The target was the ribonuclease P protein component from a Chloroflexota bacterium.

Target sequence: MQRHQRLRHRRDFAAVYGSGRSYARGPLALRIRSNPETNTPRYGFAVGKRLGGAVVRNRIKRRLRESARASGADGRVDIVVIARNGSQIASFIELRDGLLTLLARAGLLAGENE

Starting nanobody, numbered sequentially along the chain: QVQLQESGGGTVQPGGSLKLSCSAAPEIWDKIVSNGWFRQAPGQEREFVAGIKVADGRTYYADSVKGRFTISRDNAMNAVYLQMNSVKAEDTAVYYCAARAVVFTPRGYRFYYYWGQGTQVTVSS

Computed backbone of the complex, before any changes:
């Protein structure tokens, strides 16, 4: 994931948590806040300690970052991707499809009708 | 097999009310990004009636039904409704529900339209 696509500061995370819209499904949730200062989505990833040790949590983060990078999501938004119970045992494809579903429900996926 | 199913059609008096329901299969519900109602009268092309976007709940209506019809979603029931008030003879048609949903492929995703089979609404004295 490119550096300009990341939320890096605590205040940016706090702003998303404080006023963001929420979408949740199974092992994932999103908090999304409009940000006119960005031209493309910026991502933060929240993977709590209840999901496992550092190896497990880093694997979840890595999979979610790759899925977000590959999603093609668009919009002037800050997004926090939240891992929930079940994400530690989900397959890569299950996490990817879950993230894509939430991004679609949030109106952030542009696509062609087929 | 059946992903969307309409119910609630029937005969109603002019000026009366009728509520149509569209039940969505659980496997597509969470993937729906917008829902709509369309109708087709004999000898006419299918026309848009009402739509709703999942992301923000914004609704859209054909001019011929504005102020009389209301579209809504019920997440608990996996259902979409069309409340038809102050119905007129020209509202007589087969009503179809439709959903635009994300569909996954091995390499990504695309959007697909699902259609119900239709339910007849007849407005008669």
């Amino acid at each position: 994931m490119q550096r300009h696509q990341r939320l890096r500061h605590r205040r940016d995370f706090a702003a998303v948590y404080g006023s963001g819209r929420s979408y949740a499904r199974g092992p994932l949730a999103l908090r999304i806040r409009s940000n006119p200062e960005t031209n493309t989505p910026r991502y933060g990833f929240a993977v709590g300690k209840r999901l496992g040790g550092a190896v497990v949590r880093n694997r979840i983060k890595r999979r979610l970052r790759e899925s977000a990078r590959a999603s093609g999501a668009d919009g002037r938004v800050d997004i926090v991707v939240i891992a929930r119970n079940g994400s530690q045992i989900a397959s890569f494809i299950e996490l990817r499809d879950g993230l894509l579903t939430l991004l679609a429900r949030a109106g952030l996926l542009a696509g062609e009708n087929e | 097999q059946v992903q969307l199913q309409e119910s609630g059609g029937g005969t109603v008096q002019p000026g009366g009310s009728l509520k149509l329901s569209c039940s969505a299969a659980p496997e597509i519900w969470d993937k729906i990004v917008s829902n709509g109602w369309f109708r087709q009268a004999p000898g006419q092309e299918r026309e848009f009636v009402a739509g709703i976007k999942v992301a923000d709940g914004r609704t859209y209506y054909a001019d011929s039904v504005k102020g009389r019809f209301t579209i809504s979603r019920d997440n608990a029931m996996n259902a979409v409704y069309l409340q038809m008030n102050s119905v007129k003879a020209e509202d007589t048609a087969v009503y179809y529900c439709a959903a635009r949903a994300v569909v996954f492929t091995p390499r990504g995703y695309r959007f697909y339209y699902y259609w119900g089979q239709g339910t007849q609404v007849t407005v008669s004295s």

All structures were computed, as was every verdict on whether a mutation strengthened, weakened or maintained binding; nothing was measured.

## Round 1: I32N and F111H

In the binder, I32 of CDR1 grazed target R105, while F111 of CDR3 lay against L109 and G111 in the target's tail. With I32N and F111H, predicted binding went down, and the starting design remained the current lead.

N32 hydrogen-bonded through the backbone to target R105, and H111 bonded to the backbone of target G111 and touched E112. However, the contact with target L109 vanished, as did binder A55's hydrogen bonds to target Y23 and R105. The new polar contacts apparently did not repay these losses.

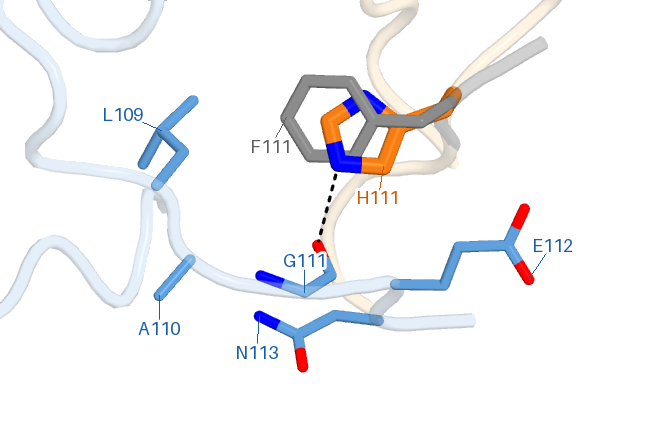
F111H beside target L109 to N113, with the old side chain gray, the new one orange and the target's residues blue. These views use one predicted model apiece and draw its polar contacts as dashes; the description keeps to bonds found in a majority of the models.

## Round 2: F104Y and Y113W

Both positions lay in CDR3, where F104 rested on the target helix at D97, L100 and T101, and Y113 brushed target N113. The F104Y and Y113W variant was predicted to come out far behind the current lead.

It could not be placed reliably on the target. Both side chains had grown, so crowding was plausible, though neither could be singled out.

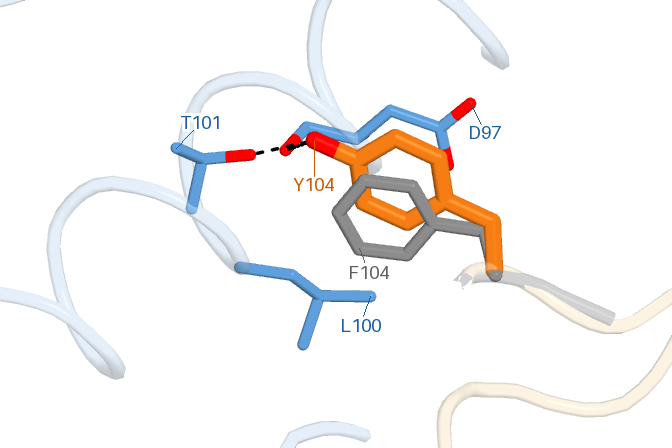
F104Y with target D97, L100 and T101.

## Round 3: K31Q, T105F and F111Y

Binder K31 sat near the like-charged target R25, T105 skimmed target R96, and F111 covered target L109 and G111. Compared with the current lead, the binder carrying K31Q, T105F and F111Y showed a large loss of predicted affinity.

No dependable pose emerged. Any relief of charge repulsion may have been outweighed by the added bulk in CDR3.

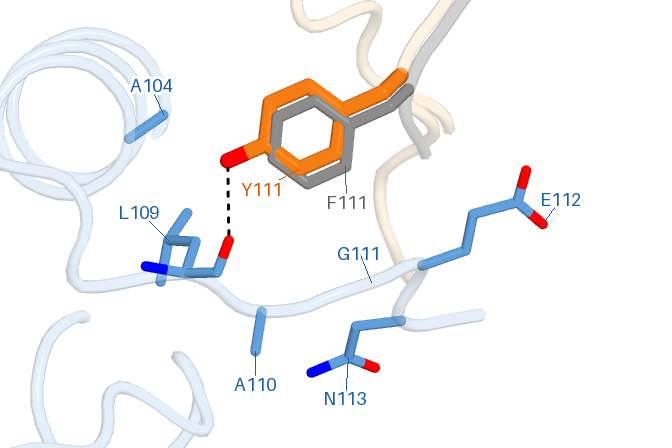
F111Y with target A104 and L109 to N113.

## Round 4: K31L and F111L

Leucine replaced both the binder's lysine near target R25 and its phenylalanine against target L109 and G111. For this variant, the computed strength of binding shrank.

Its placement was uncertain. Leucine kept position 111 hydrophobic but lacked a flat ring, which may have mattered, although K31L could also have been responsible.

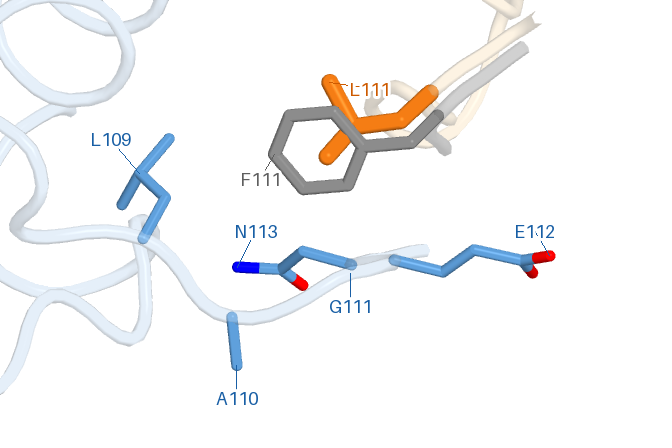
F111L with target L109 to N113.

## Round 5: K31Y and F104Q

These mutations altered binder K31, beside target R25, and binder F104, on target D97, L100 and T101. With K31Y and F104Q, predicted binding dropped sharply.

The complex had no trustworthy arrangement. A polar amide probably suited target L100 poorly, but its effect could not be separated from that of K31Y.

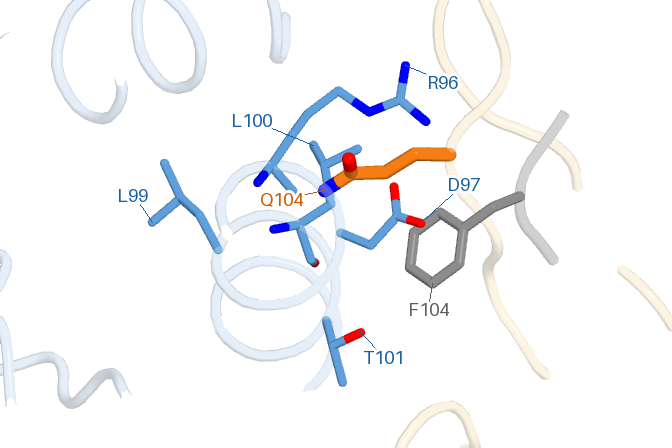
F104Q laid onto the earlier design's pose, with target R96, D97, L100 and T101.

## Round 6: Y112K and Y113R

At the end of CDR3, Y112 had no lasting contact with the target, and Y113 only brushed target N113. The Y112K and Y113R variant was predicted to come out ahead, and it became the current lead.

Neither new residue held a steady contact, so direct interactions did not explain the gain. Longer-range attraction to the acidic target tail, which carries E112 and E114, was one possibility.

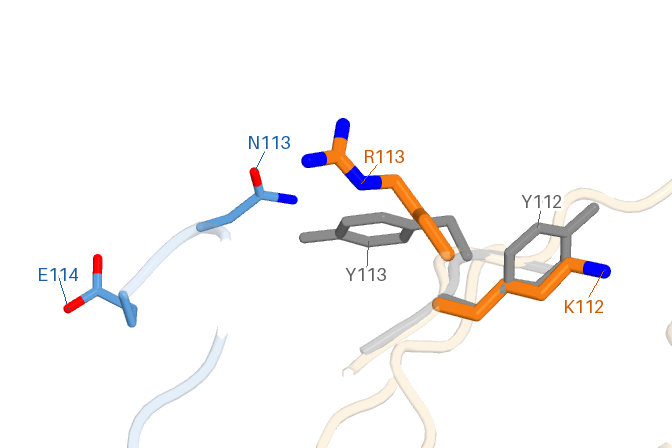
Y112K and Y113R with target N113 and E114.

## Round 7: N35D, F104L and R113Y

Binder N35, in CDR1, and R113 made no steady contact, while F104 lay on target D97, L100 and T101. Relative to the current lead, the binder carrying N35D, F104L and R113Y gained predicted affinity, and all three mutations were carried forward.

L104 kept the contacts with target D97 and L100, and binder V102 took over target T101. The restored Y113 leaned on target N113, binder R100 hydrogen-bonded to target N113 and the G111 backbone, and D35 made no steady contact. A smaller hydrophobic residue may have let CDR3 settle better, though no mutation was tested alone.

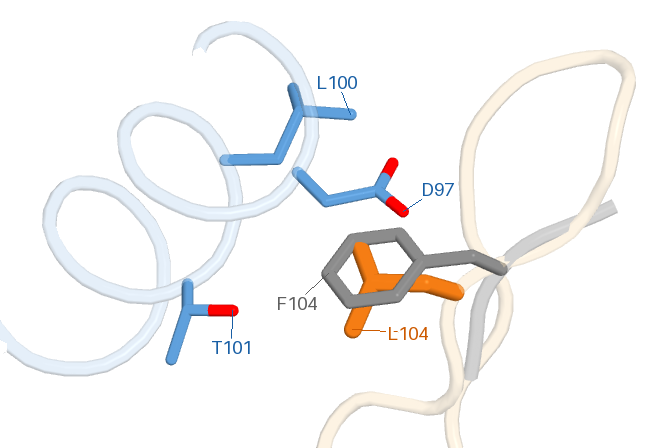
F104L with target D97, L100 and T101.

## Round 8: P106R, Y109V and F111I

In CDR3, P106 made a backbone hydrogen bond to target R96. Y109 covered target L100, L109 and A110 and bonded to the A110 backbone. F111 touched target A104, L109 and G111, and its main chain paired with those of E112 and E114. For the P106R, Y109V and F111I variant, the modelled strength of binding fell steeply.

No convincing pose remained. Removing two rings and a loop-stiffening proline at once probably dismantled much of the binding surface.

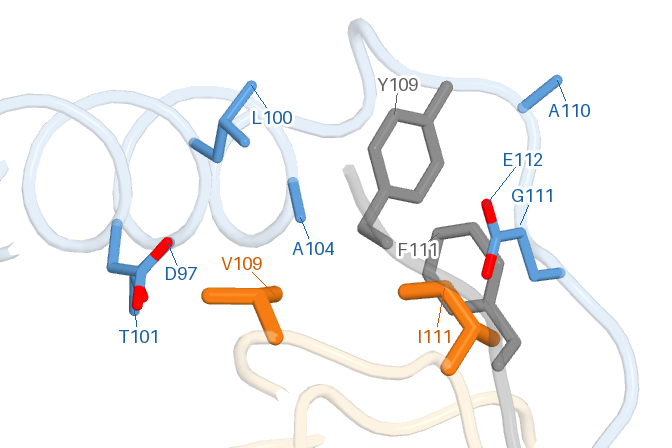
Y109V and F111I with target L100, A104, A110 and G111.

## Round 9: V33Y

V33, in CDR1, sat against target A104. With V33Y, predicted binding went down a long way.

The binder could no longer be positioned with certainty. A tyrosine was probably too large for the space that valine had filled against the helix.

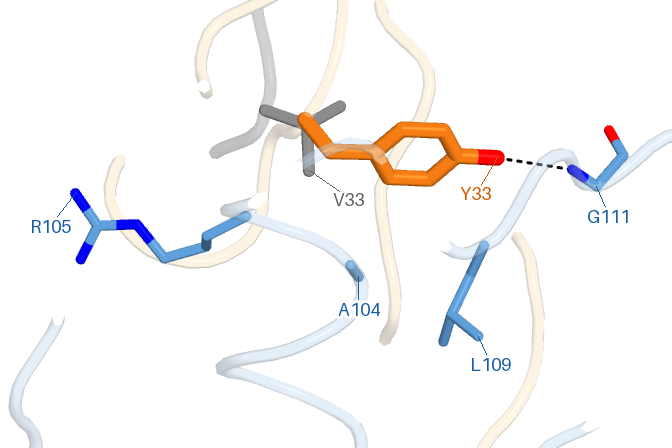
V33Y with target A104, R105, L109 and G111.

## Round 10: D56Y

D56, in CDR2, lay at the fringe of R21 on a target strand. D56Y was predicted to finish level with the current lead and was not kept.

The tyrosine rested against target R21. Aromatic rings pair well with arginine, so one modest interaction may have replaced another.

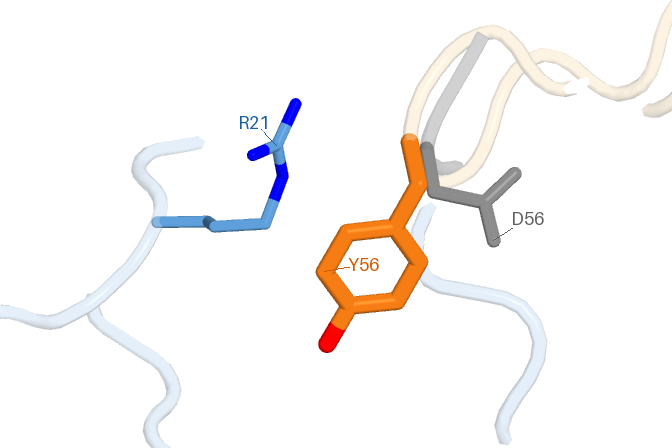
D56Y with target R21.

## Round 11: F111S

Binder F111 contacted target A104, L109 and G111, with main-chain bonds to E112 and E114. Against the current lead, the binder carrying F111S showed a severe loss of predicted affinity.

No reliable pose was found. Serine could in principle make the same main-chain bonds, so this single mutation pointed to the ring as the likely anchor between the target's helix and tail.

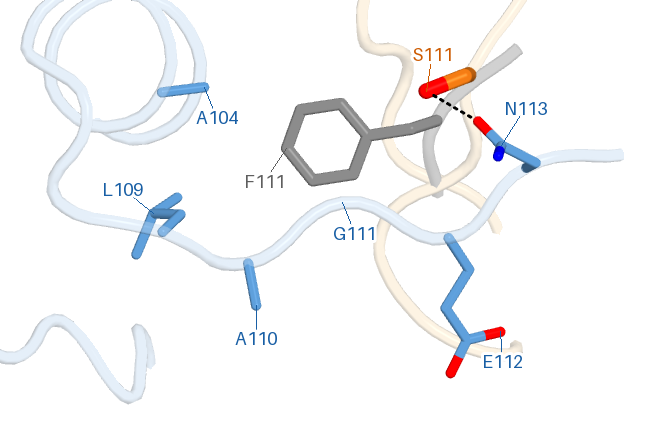
F111S with target A104 and L109 to N113.

## Round 12: G57D

G57, in CDR2, had no steady contact with the target. For the G57D variant, the computed strength of binding grew, making it the current lead.

D57 touched target R21 only lightly, with no salt bridge. A negative charge near that arginine may have helped, as might a less flexible loop.

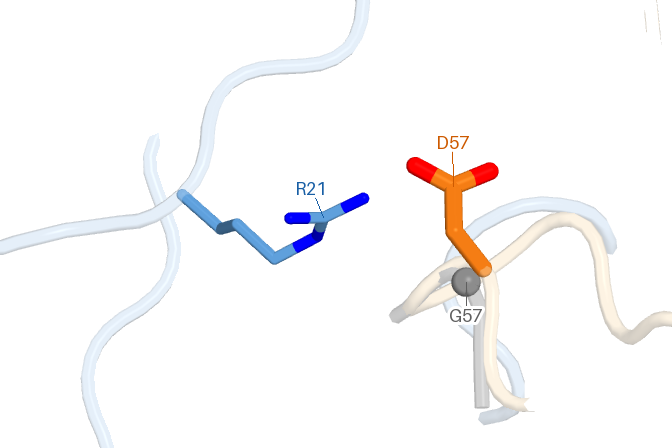
G57D with target R21.

## Round 13: V33Q, D57E and L104I

Binder V33 met target A104, D57 grazed target R21, and L104 rested on target D97 and L100. With V33Q, D57E and L104I, predicted binding declined greatly.

Q33 hydrogen-bonded to the backbone of target A104, L108 and L109, E57 lost touch with the target, and I104 covered target D97, L100 and T101. Binder D30 traded its salt bridge with target R25 for one with R105. This suggested that CDR1 had been displaced, perhaps because glutamine, like tyrosine, outgrew position 33, although the other mutations may have contributed.

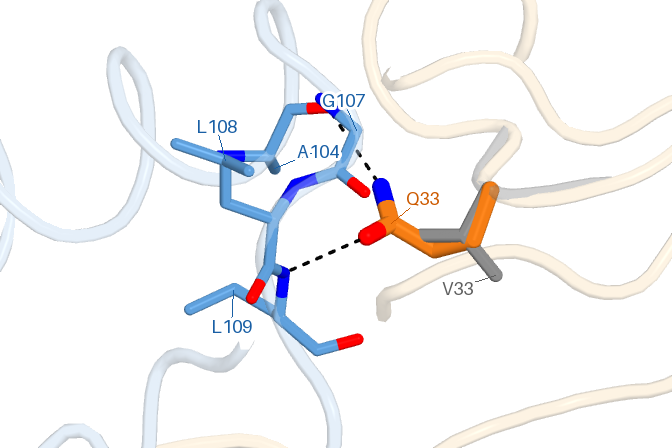
V33Q with target A104, G107, L108 and L109, the old binder laid onto the new pose.

## Round 14: G108E

G108, in CDR3, skimmed target R96 and L100. G108E was expected to bind on a par with the current lead and was not retained.

E108 made a backbone hydrogen bond to target R96 while binder P106 lost its own, and binder Y109 bonded to the backbone of target S71. The glutamate formed no salt bridge, and the exchanges seemed to cancel.

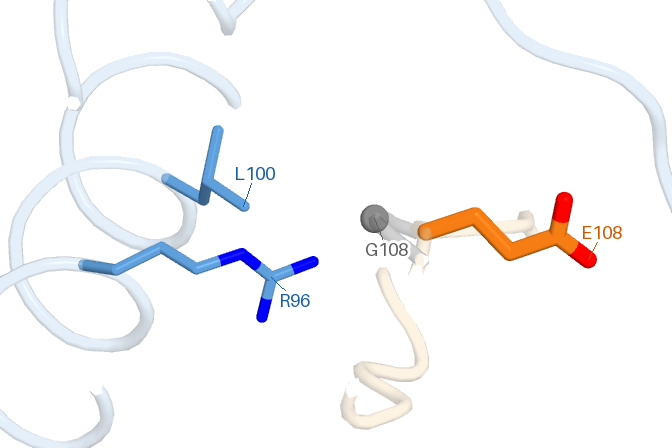
G108E with target R96 and L100.

## Round 15: F111S

The same mutation was now made in the lead containing D57, where F111 touched target A104, L109, A110 and G111 and kept its main-chain bonds. The binder carrying F111S again lost much of its predicted affinity.

Its pose was once more unresolved, suggesting that the gain in CDR2 could not compensate for the missing ring.

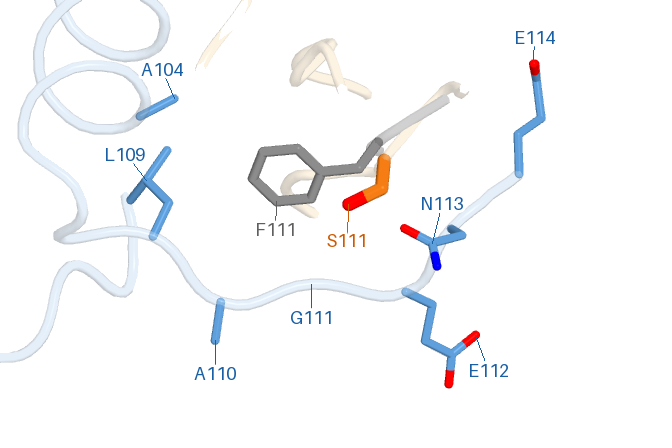
F111S laid onto the earlier design's pose, with target A104 and L109 to E114.

## Round 16: A55R and T105W

A55, in CDR2, touched target A106 and made backbone hydrogen bonds to target R21, Y23 and R105. Binder T105 made one to target R96. For the A55R and T105W variant, the modelled strength of binding persisted, and the current lead stood.

All these contacts survived except the bond to target R21, and binder R110 gained a contact with target E112. Both positions seemed to work mainly through the backbone, leaving room for larger side chains.

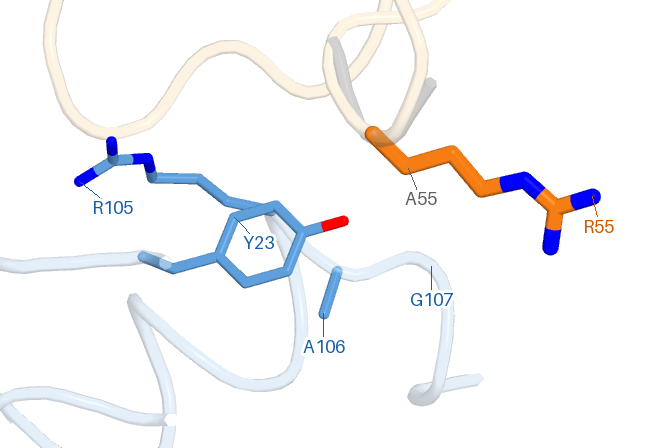
A55R with target Y23, R105, A106 and G107.

## Round 17: R110T

R110, in CDR3, lay against target E114 and formed a salt bridge with it. With R110T, predicted binding stayed put, and the mutation was not adopted.

Threonine still touched target E114 and hydrogen-bonded to the backbone of target E112. That bond may have offset a salt bridge worth little at a flexible chain end.

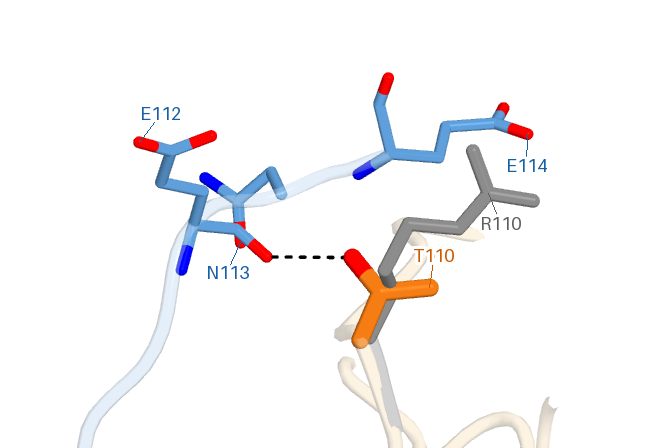
R110T with target E112, N113 and E114.

## Round 18: Y113G

Binder Y113 leaned on target N113. Y113G was predicted to come out level with the current lead, which was kept.

Glycine made no steady contact, so this ring apparently contributed little. Its return was thus unlikely to have driven the gain in round 7.

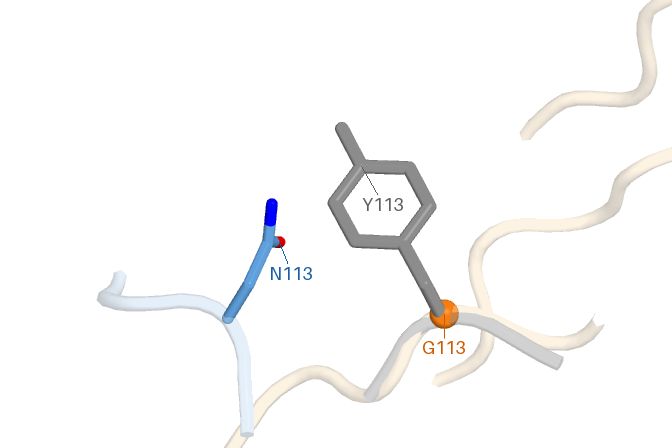
Y113G with target N113.

## Round 19: D56Q

Binder D56 made slight contact with target R21. Compared with the current lead, the binder carrying D56Q showed a large loss of predicted affinity.

Q56 did not engage the target. Further away, binder R100 lost its bond to the target G111 backbone, and binder R110 lost its close contact with target E114. Charge alone could not explain the drop, since neutral tyrosine had been tolerated in an earlier lead. Both aspartate and tyrosine reached target R21, but so light a contact left the size of the loss unexplained.

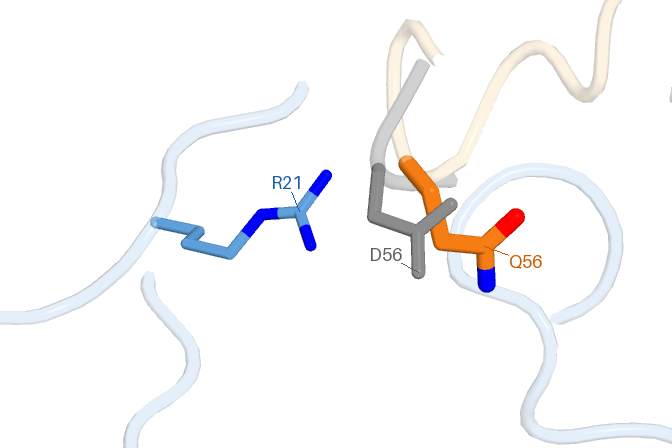
D56Q with target R21.

## The resulting design

The best design came from round 12 and differed from the start by N35D, G57D, F104L and Y112K. It was predicted to bind far better, with a confidently modelled interface in which binder K112 now formed a salt bridge with target E114.

Final sequence: QVQLQESGGGTVQPGGSLKLSCSAAPEIWDKIVSDGWFRQAPGQEREFVAGIKVADDRTYYADSVKGRFTISRDNAMNAVYLQMNSVKAEDTAVYYCAARAVVLTPRGYRFKYYWGQGTQVTVSS

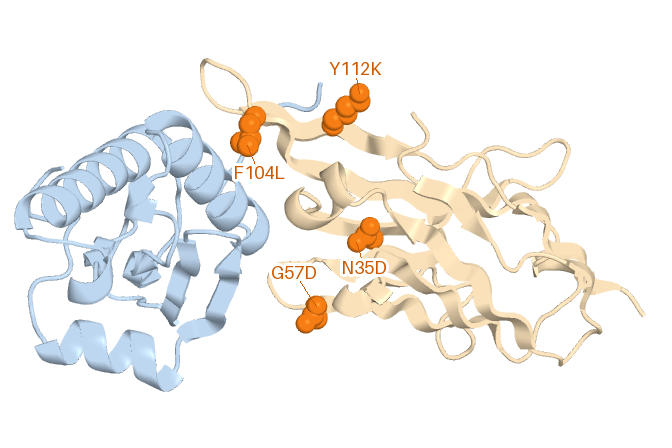
The whole final complex, with the target pale blue, the binder pale orange and the side chains that differ from the start as orange spheres.

## What the target wanted

The predictions favored a hydrophobic grip on the target's helix at L100 and A104 and on the adjoining tail. The clearest requirements in the binder were phenylalanine at 111 and a compact residue such as valine at 33. Leucine at 104 and tyrosine at 109 completed this surface, though both were varied only alongside other positions.

Around that core, the models favored aspartate at binder position 57 and either aspartate or tyrosine at 56, near target R21. Binder D30 paired with target R25, and binder R100 and K112 held the tail. Positions 55, 105, 108, 110 and 113 accepted very different side chains without benefit.

The predictions argued against replacing binder F111, enlarging V33 or placing glutamine at 56, and more tentatively against polar groups at 104. Removing the like-charge pairing at binder K31 never helped, though it was never tried alone. Additional hydrogen bonds brought no predicted advantage when established contacts were lost in exchange.